# Designing a minibinder against a putative pyridoxamine 5'-phosphate oxidase domain

The surface covered by the binder consisted of a strand near the target's C-terminus and a proline-rich loop near its N-terminus. The target was a Methanomicrobia protein containing a putative pyridoxamine 5'-phosphate oxidase domain.

Target sequence: MNILKIPPMPREEYDQLIKEQFIARIAFKGDGNTYIAPFMYVFDGRHMYFLSTRYGKKVEYFKKSPAVSVEVEEYAPDMSRYRFVTLTGRLEEVKKADEARAARRRFLDMLSNRKISRNALAALGHHPDEPFDSILSDSGTAVWKLVDVEEIVGLKNIS

Starting binder, 68 residues: MEIEAKSLKEAEEFIESLKSQGYEIFEEETRLKLNSKGEVIYITLDYRIKKGKGKPQTVTIKVENLNN

Here is the predicted structure of the unmutated complex.
């Protein structure tokens, strides 16, 4: 089995960026016609996890190819400080129930800790009127993770 | 301009020498290439530099084999 986790970067601030943010952009290779979609993610120190509906353009592109690039960013409103990280690898659906449930728990905790609006449930594939703990159910959504990272590009200003 | 360094430390020393020559270093791009085992094979650093009223330039430093 050749599933690889994200290695620690030689620049501490890129690792910190991934830990602190929760919005990523995923570029899908598809059949060569690329598509970019936003995702919420959680990071457990080893893997980035995403929630997706089981339908839509992102799923069609994932079925064509699991090859992706994932981008995370943070910057000051006046751009006096900025950091960007892009990770190129492969998306994989999490099939192990305990791993998927742990990832869903991290999503629930992240939403609670950040006091995220119920509107974000729609971005996670759930209706905003659902209970928050509906995230723990695997009906209607899938957990994806980034594996086999082959390239990491970080960009930052130096003050 | 492209140069090779044997380590991240050597690359950082080169950048410090540019600072001592009066260059401002204002942006860094770091690229990691990984093998199938998740090990870093090499690192490429692109630094944006400027001296006085001169136009910005790029220095690319390729850091040799980190894991052998």

All structures and effects on binding here were computed, not measured.

The binder's second strand paired with the target through backbone hydrogen bonds, running from binder Phe26 with target Ile158 to binder Leu34 with target Glu150. Every change below was made in the binder and compared with the parent, meaning the best design up to that point.

## Arg31Phe, Lys33Leu and Tyr47Gln

The predicted call on this variant was greatly reduced binding. In the parent, Arg31 lay against target Val153, Lys33 grazed target Glu150, and Tyr47 hydrogen-bonded to target Arg11. Removing two positive charges near a target glutamate may have hurt, but no reliable complex emerged to check that against.

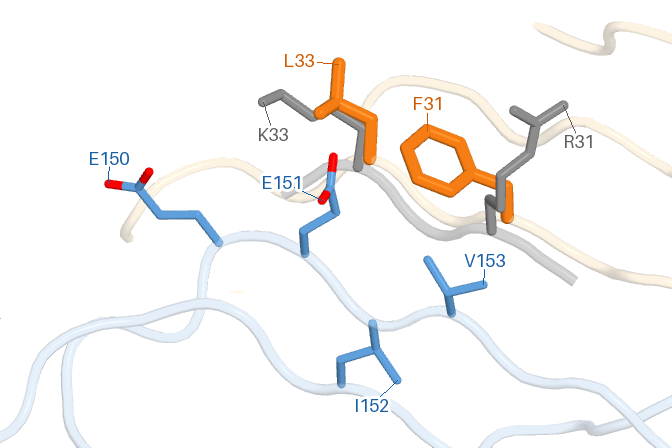
Arg31Phe and Lys33Leu by target Glu150 to Val153, with old side chains gray, new ones orange and target residues blue. The close-ups each come from a single predicted structure, whose polar contacts are dashed; the text counts only contacts that most of the models share.

## Glu28Trp, Thr30Phe and Lys33Asn

This variant was predicted to bind far less strongly than the parent. Glu28 had formed a salt bridge with target Arg11, and Thr30 had paired with target Gly154. Two large aromatics might have crowded the strand pairing, although their placement remained uncertain.

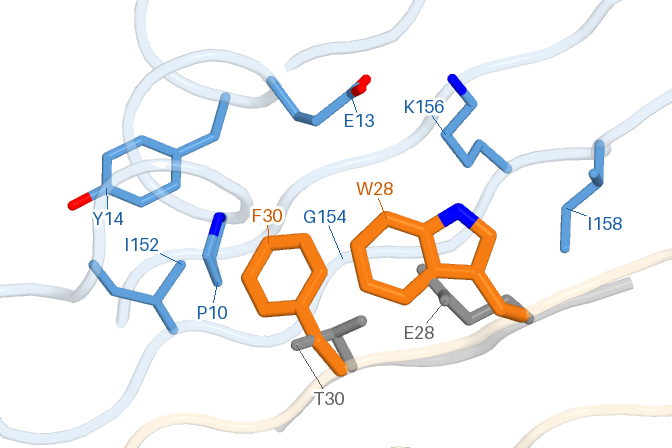
Glu28Trp and Thr30Phe near target Pro10, Tyr14, Gly154 and Lys156.

## Glu29Asn, Leu32Ala and Lys33Tyr

The modelled grip on the target loosened sharply, leaving no dependable binding mode. Glu29 had rested on target Val153 and Leu155, and Leu32 on target Met9, Pro10 and Ile152. Alanine would fill little of that hydrophobic space, but its effect was not isolated.

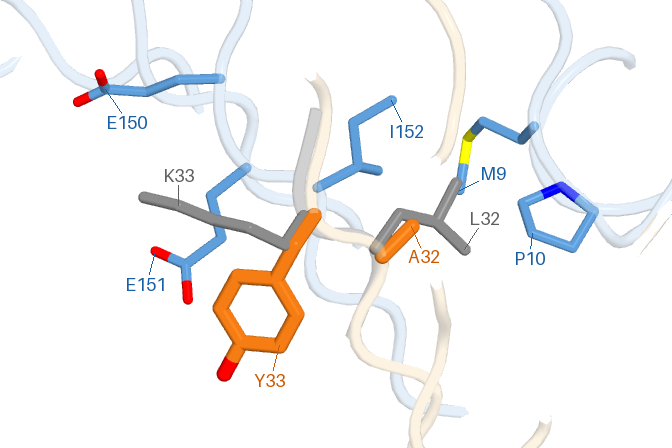
Leu32Ala and Lys33Tyr near target Met9, Pro10, Glu150 and Ile152.

## Ile25Trp, Phe26Tyr and Ser36Val

For predicted binding, this combination was highly detrimental. Strand residue Ile25 and loop residue Ser36 had only brushed the target, while Phe26 bonded to target Ile158 through its backbone. Those contacts did not explain the loss, and the variant gave no trustworthy complex.

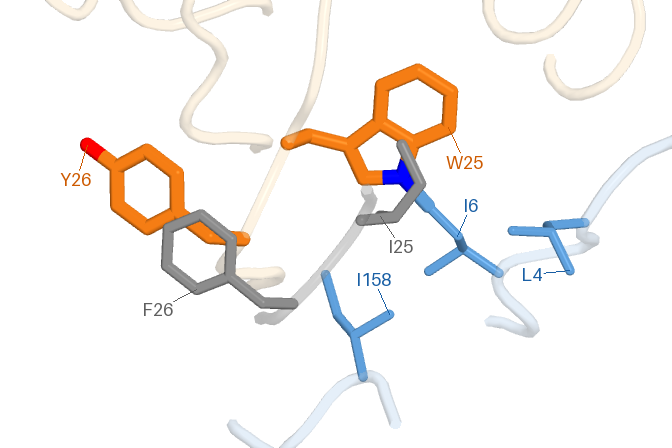
Phe26Tyr and Ile25Trp near target Leu4, Ile6 and Ile158.

## Glu24Lys, Glu27Gln and Tyr47Phe

Predicted affinity roughly matched the parent's, though the changes were not kept. Position 24 made no lasting contact either way, and Gln27 preserved the hydrogen bond to target Tyr82. On the third strand, Phe47 still touched target Ile158 but lacked the hydroxyl that had bonded to target Arg11. That bond and the charge at 27 both appeared dispensable here.

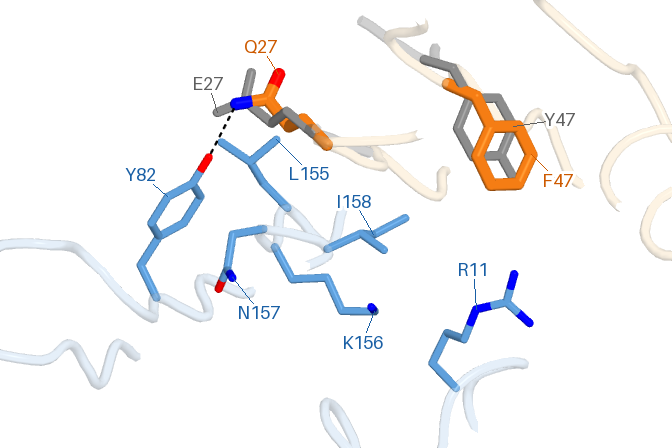
Glu27Gln and Tyr47Phe near target Arg11, Tyr82, Leu155 and Ile158.

## Arg31Tyr

The model indicated severely impaired binding from this one change. A flexible, positive side chain lying on target Val153 had become a rigid, neutral ring. Either shape or charge could have mattered, since no convincing bound arrangement was found.

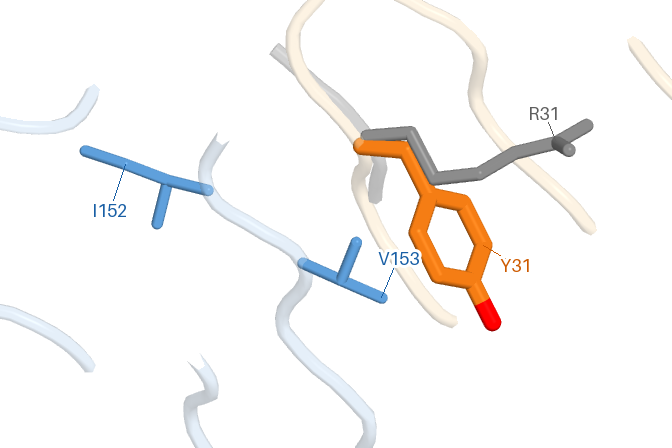
Arg31Tyr, overlaid on the parent's pose, beside target Ile152 and Val153.

## Glu27Gln, Glu28Leu and Leu32Lys

The prediction was that these probably reduced binding. Gln27 still bonded to target Tyr82, but Leu28 could not form the salt bridge with target Arg11. Lys32 traded leucine's hydrophobic contacts for a hydrogen bond to the backbone of target Met9 and contact with target Tyr14. The binder shifted, and its Leu34 came away from target Pro7 and Val149.

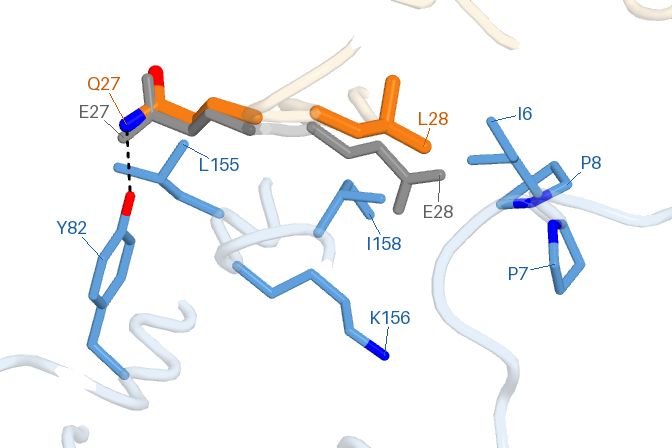
Glu28Leu and Glu27Gln near target Pro7, Tyr82, Lys156 and Ile158.

## Glu27Tyr, Glu28Tyr and Arg31Met

This variant was expected to bind less strongly than the parent. Tyr27 lost the hydrogen bond to target Tyr82, and Tyr28 lost the salt bridge to target Arg11. Met31 reached target Glu151 but had no charge to complement it. The binder also moved, breaking backbone bonds to target Lys156 and Ile158, which suggested fraying at that end of the pairing.

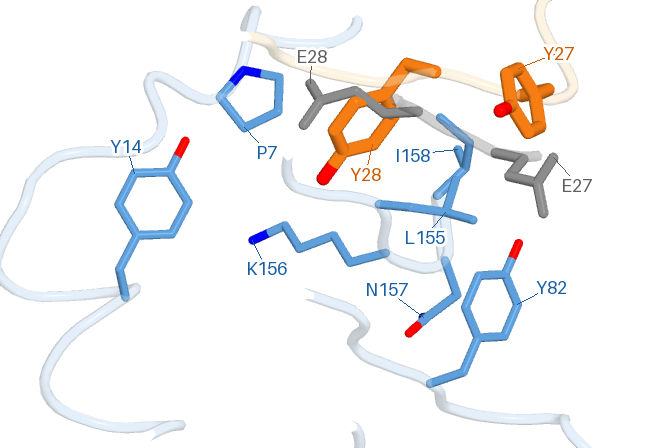
Glu28Tyr and Glu27Tyr near target Pro7, Tyr82, Lys156 and Ile158.

## Leu34Gln

The computed hold on the target weakened. Gln34 kept most of leucine's contacts and added a hydrogen bond to the backbone of target Val149. However, it lost target Ile152, and binder Leu32 lost target Met9 and Pro10. The new polar bond apparently did not repay the lost hydrophobic packing.

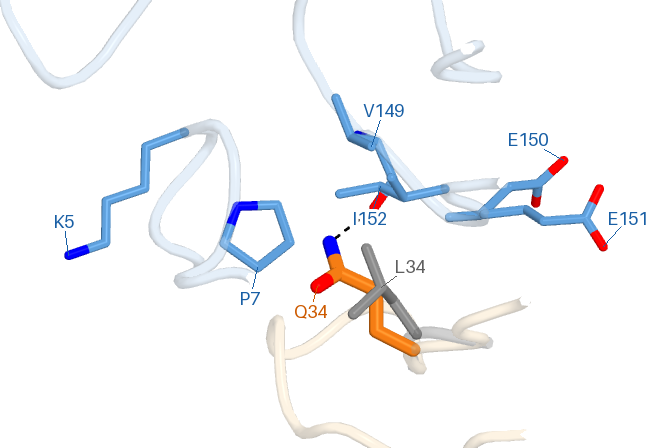
Leu34Gln among target Pro7, Val149, Glu150 and Ile152.

## Glu27Val, Glu28Pro and Leu34Val

These changes were very damaging to predicted binding, and no credible complex remained. Proline has no amide hydrogen, so Pro28 could have disrupted the pairing with target Lys156. Val27 could not offer a side-chain hydrogen bond to target Tyr82, and Val34 had less reach than leucine toward target Pro7.

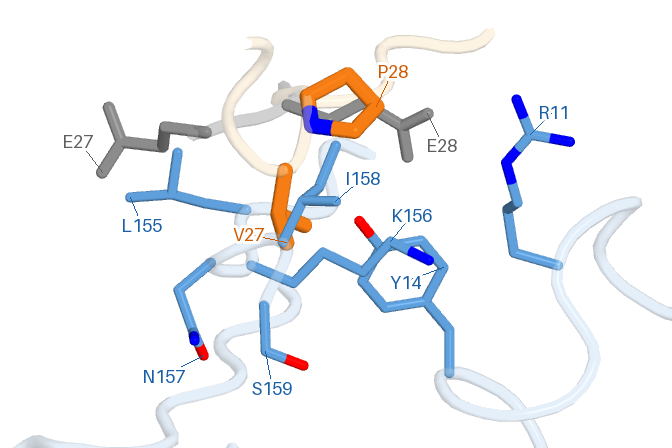
Glu28Pro and Glu27Val, overlaid on the parent's pose, near target Arg11, Leu155 and Lys156.

## Phe26Leu, Thr30Ser and Leu34Arg

Computed affinity fell relative to the parent. Leu26 and Ser30 kept their backbone bonds, while binder Tyr47 lost contact with target Ile158. Arg34, like glutamine, bonded to the backbone of target Val149, but no longer packed against that residue or target Ile152. This fitted a preference for a nonpolar side chain at 34, without isolating it.

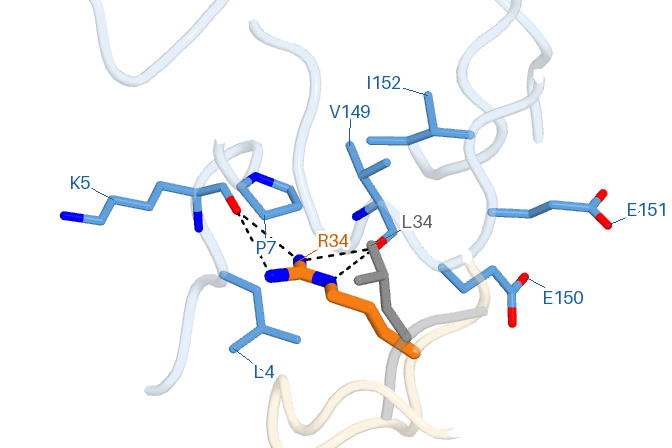
Leu34Arg among target Pro7, Val149, Glu150 and Ile152.

## Arg31Gln

The model reported impaired binding. Gln31 stayed on target Val153 and even gained a hydrogen bond to target Glu151. Meanwhile, binder Leu32 lost target Met9, and binder Leu34 lost target Pro7 and Val149. Since a neutral, flexible residue also fell short, positive charge at 31 may have mattered.

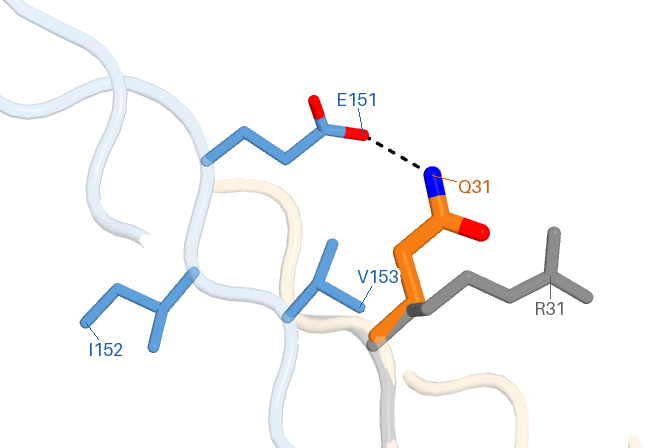
Arg31Gln beside target Glu151, Ile152 and Val153.

## Leu8Ser, Gly38Trp and Leu45Met

The forecast here was a steep drop in binding. Leu8, in the binder's helix, had packed against target Pro10, whereas loop residue Gly38 and strand residue Leu45 had hardly met the target. Losing a leucine or enlarging a loop glycine could have disturbed the binder's fold, but the modelled complex was too uncertain to say.

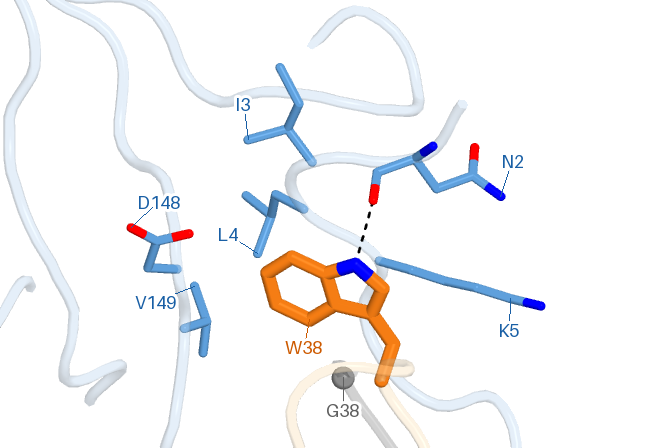
Gly38Trp near target Asn2 to Lys5, Asp148 and Val149.

## Arg31Lys, Leu32Met and Thr58Ile

This variant was predicted to bind more strongly, and it became the parent. Lys31 kept the positive charge and lay across both target Glu151 and Val153, while binder Lys33 gained a salt bridge to that glutamate. Met32 kept target Met9 and Ile152 and exchanged target Pro10 for Pro7. Position 58, on the fourth strand, had no steady contact before or after. Better charge pairing and a flexible hydrophobic fit were plausible causes, but no single change could be credited.

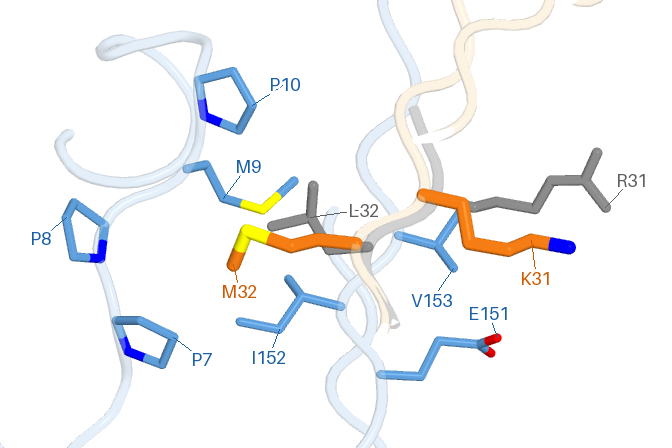
Leu32Met and Arg31Lys near target Pro7, Met9, Glu151 and Val153.

## Asp46Thr

The predicted grip tightened, and this change was carried forward too. Neither residue at this third-strand position made steady contact with the target, so the effect was presumably indirect. Threonine suits a β-strand better than aspartate and may have steadied the binder's sheet. Binder Glu24 gained a hydrogen bond to target Ser159, and binder Glu28 gained packing against target Arg11 and a salt bridge to target Lys156. Binder Tyr47 lost its bond to target Arg11.

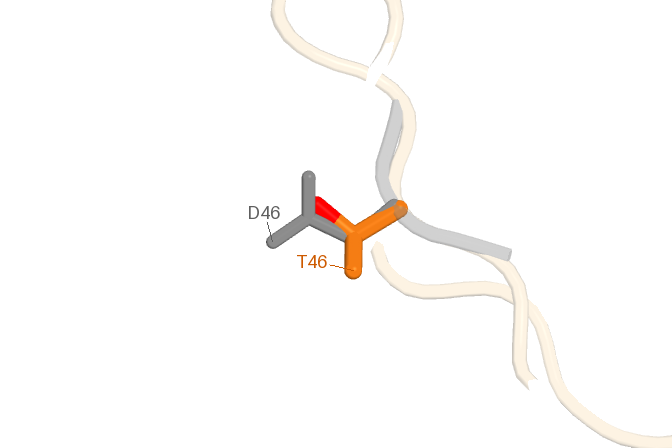
Asp46Thr, with no target residue close enough to be drawn.

## Glu27His, Leu34Val and Ile43Val

In the model, this set was strongly detrimental to binding. Glu27 had bonded to target Tyr82, Leu34 had covered target Pro7 and Val149, and Ile43 had touched target Pro10. Shortening two hydrophobic side chains may have left gaps, though there was no reliable structure to confirm it.

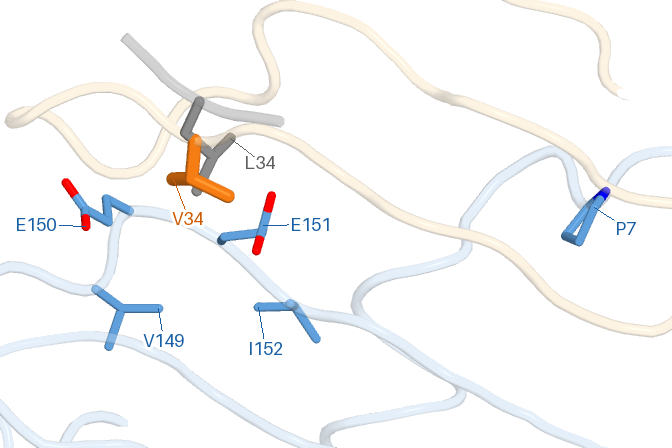
Leu34Val near target Pro7, Val149, Glu150 and Ile152.

## What this target wanted from a binder

The best design combined Arg31Lys, Leu32Met, Asp46Thr and Thr58Ile. It was predicted to bind far better than the start, with a confidently modelled interface.

Its sequence: MEIEAKSLKEAEEFIESLKSQGYEIFEEETKMKLNSKGEVIYITLTYRIKKGKGKPQIVTIKVENLNN

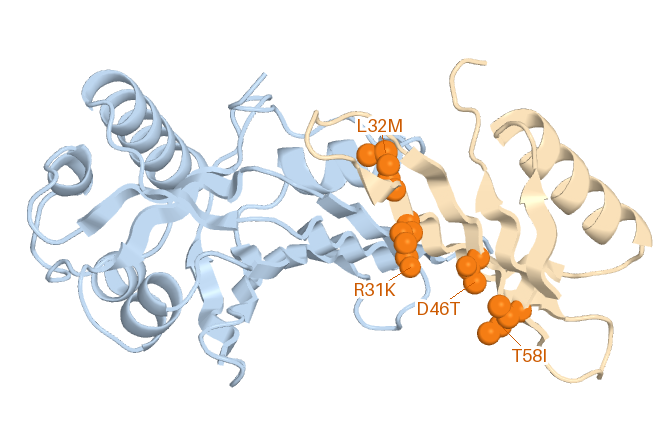
The final complex, with the target pale blue, the binder pale orange and side chains that differ from the start as orange spheres.

The predictions favored an unbroken binder strand, with positions 26, 28, 30, 32 and 34 pairing along the target from Ile158 to Glu150. Behind it, threonine at 46 did better than aspartate without touching the target.

Hydrophobic packing in the best design came from binder Met32 on target Pro7 and Met9, Leu34 on target Pro7 and Val149, and Thr30 and Ile43 on target Pro10. The favored charges were complementary: lysines at binder 31 and 33 by target Glu151, and glutamates at binder 12 and 28 by target Arg11, with Glu28 also reaching target Lys156. Position 27 appeared to accept glutamate or glutamine as a partner for target Tyr82.

The clearest things to avoid, each predicted to weaken binding on its own, were tyrosine or glutamine at 31 and glutamine at 34. Evidence against aromatics or proline at 28, alanine or lysine at 32, and valine or arginine at 34 came only from combined changes. An extra hydrogen bond was not enough when nearby hydrophobic packing was lost.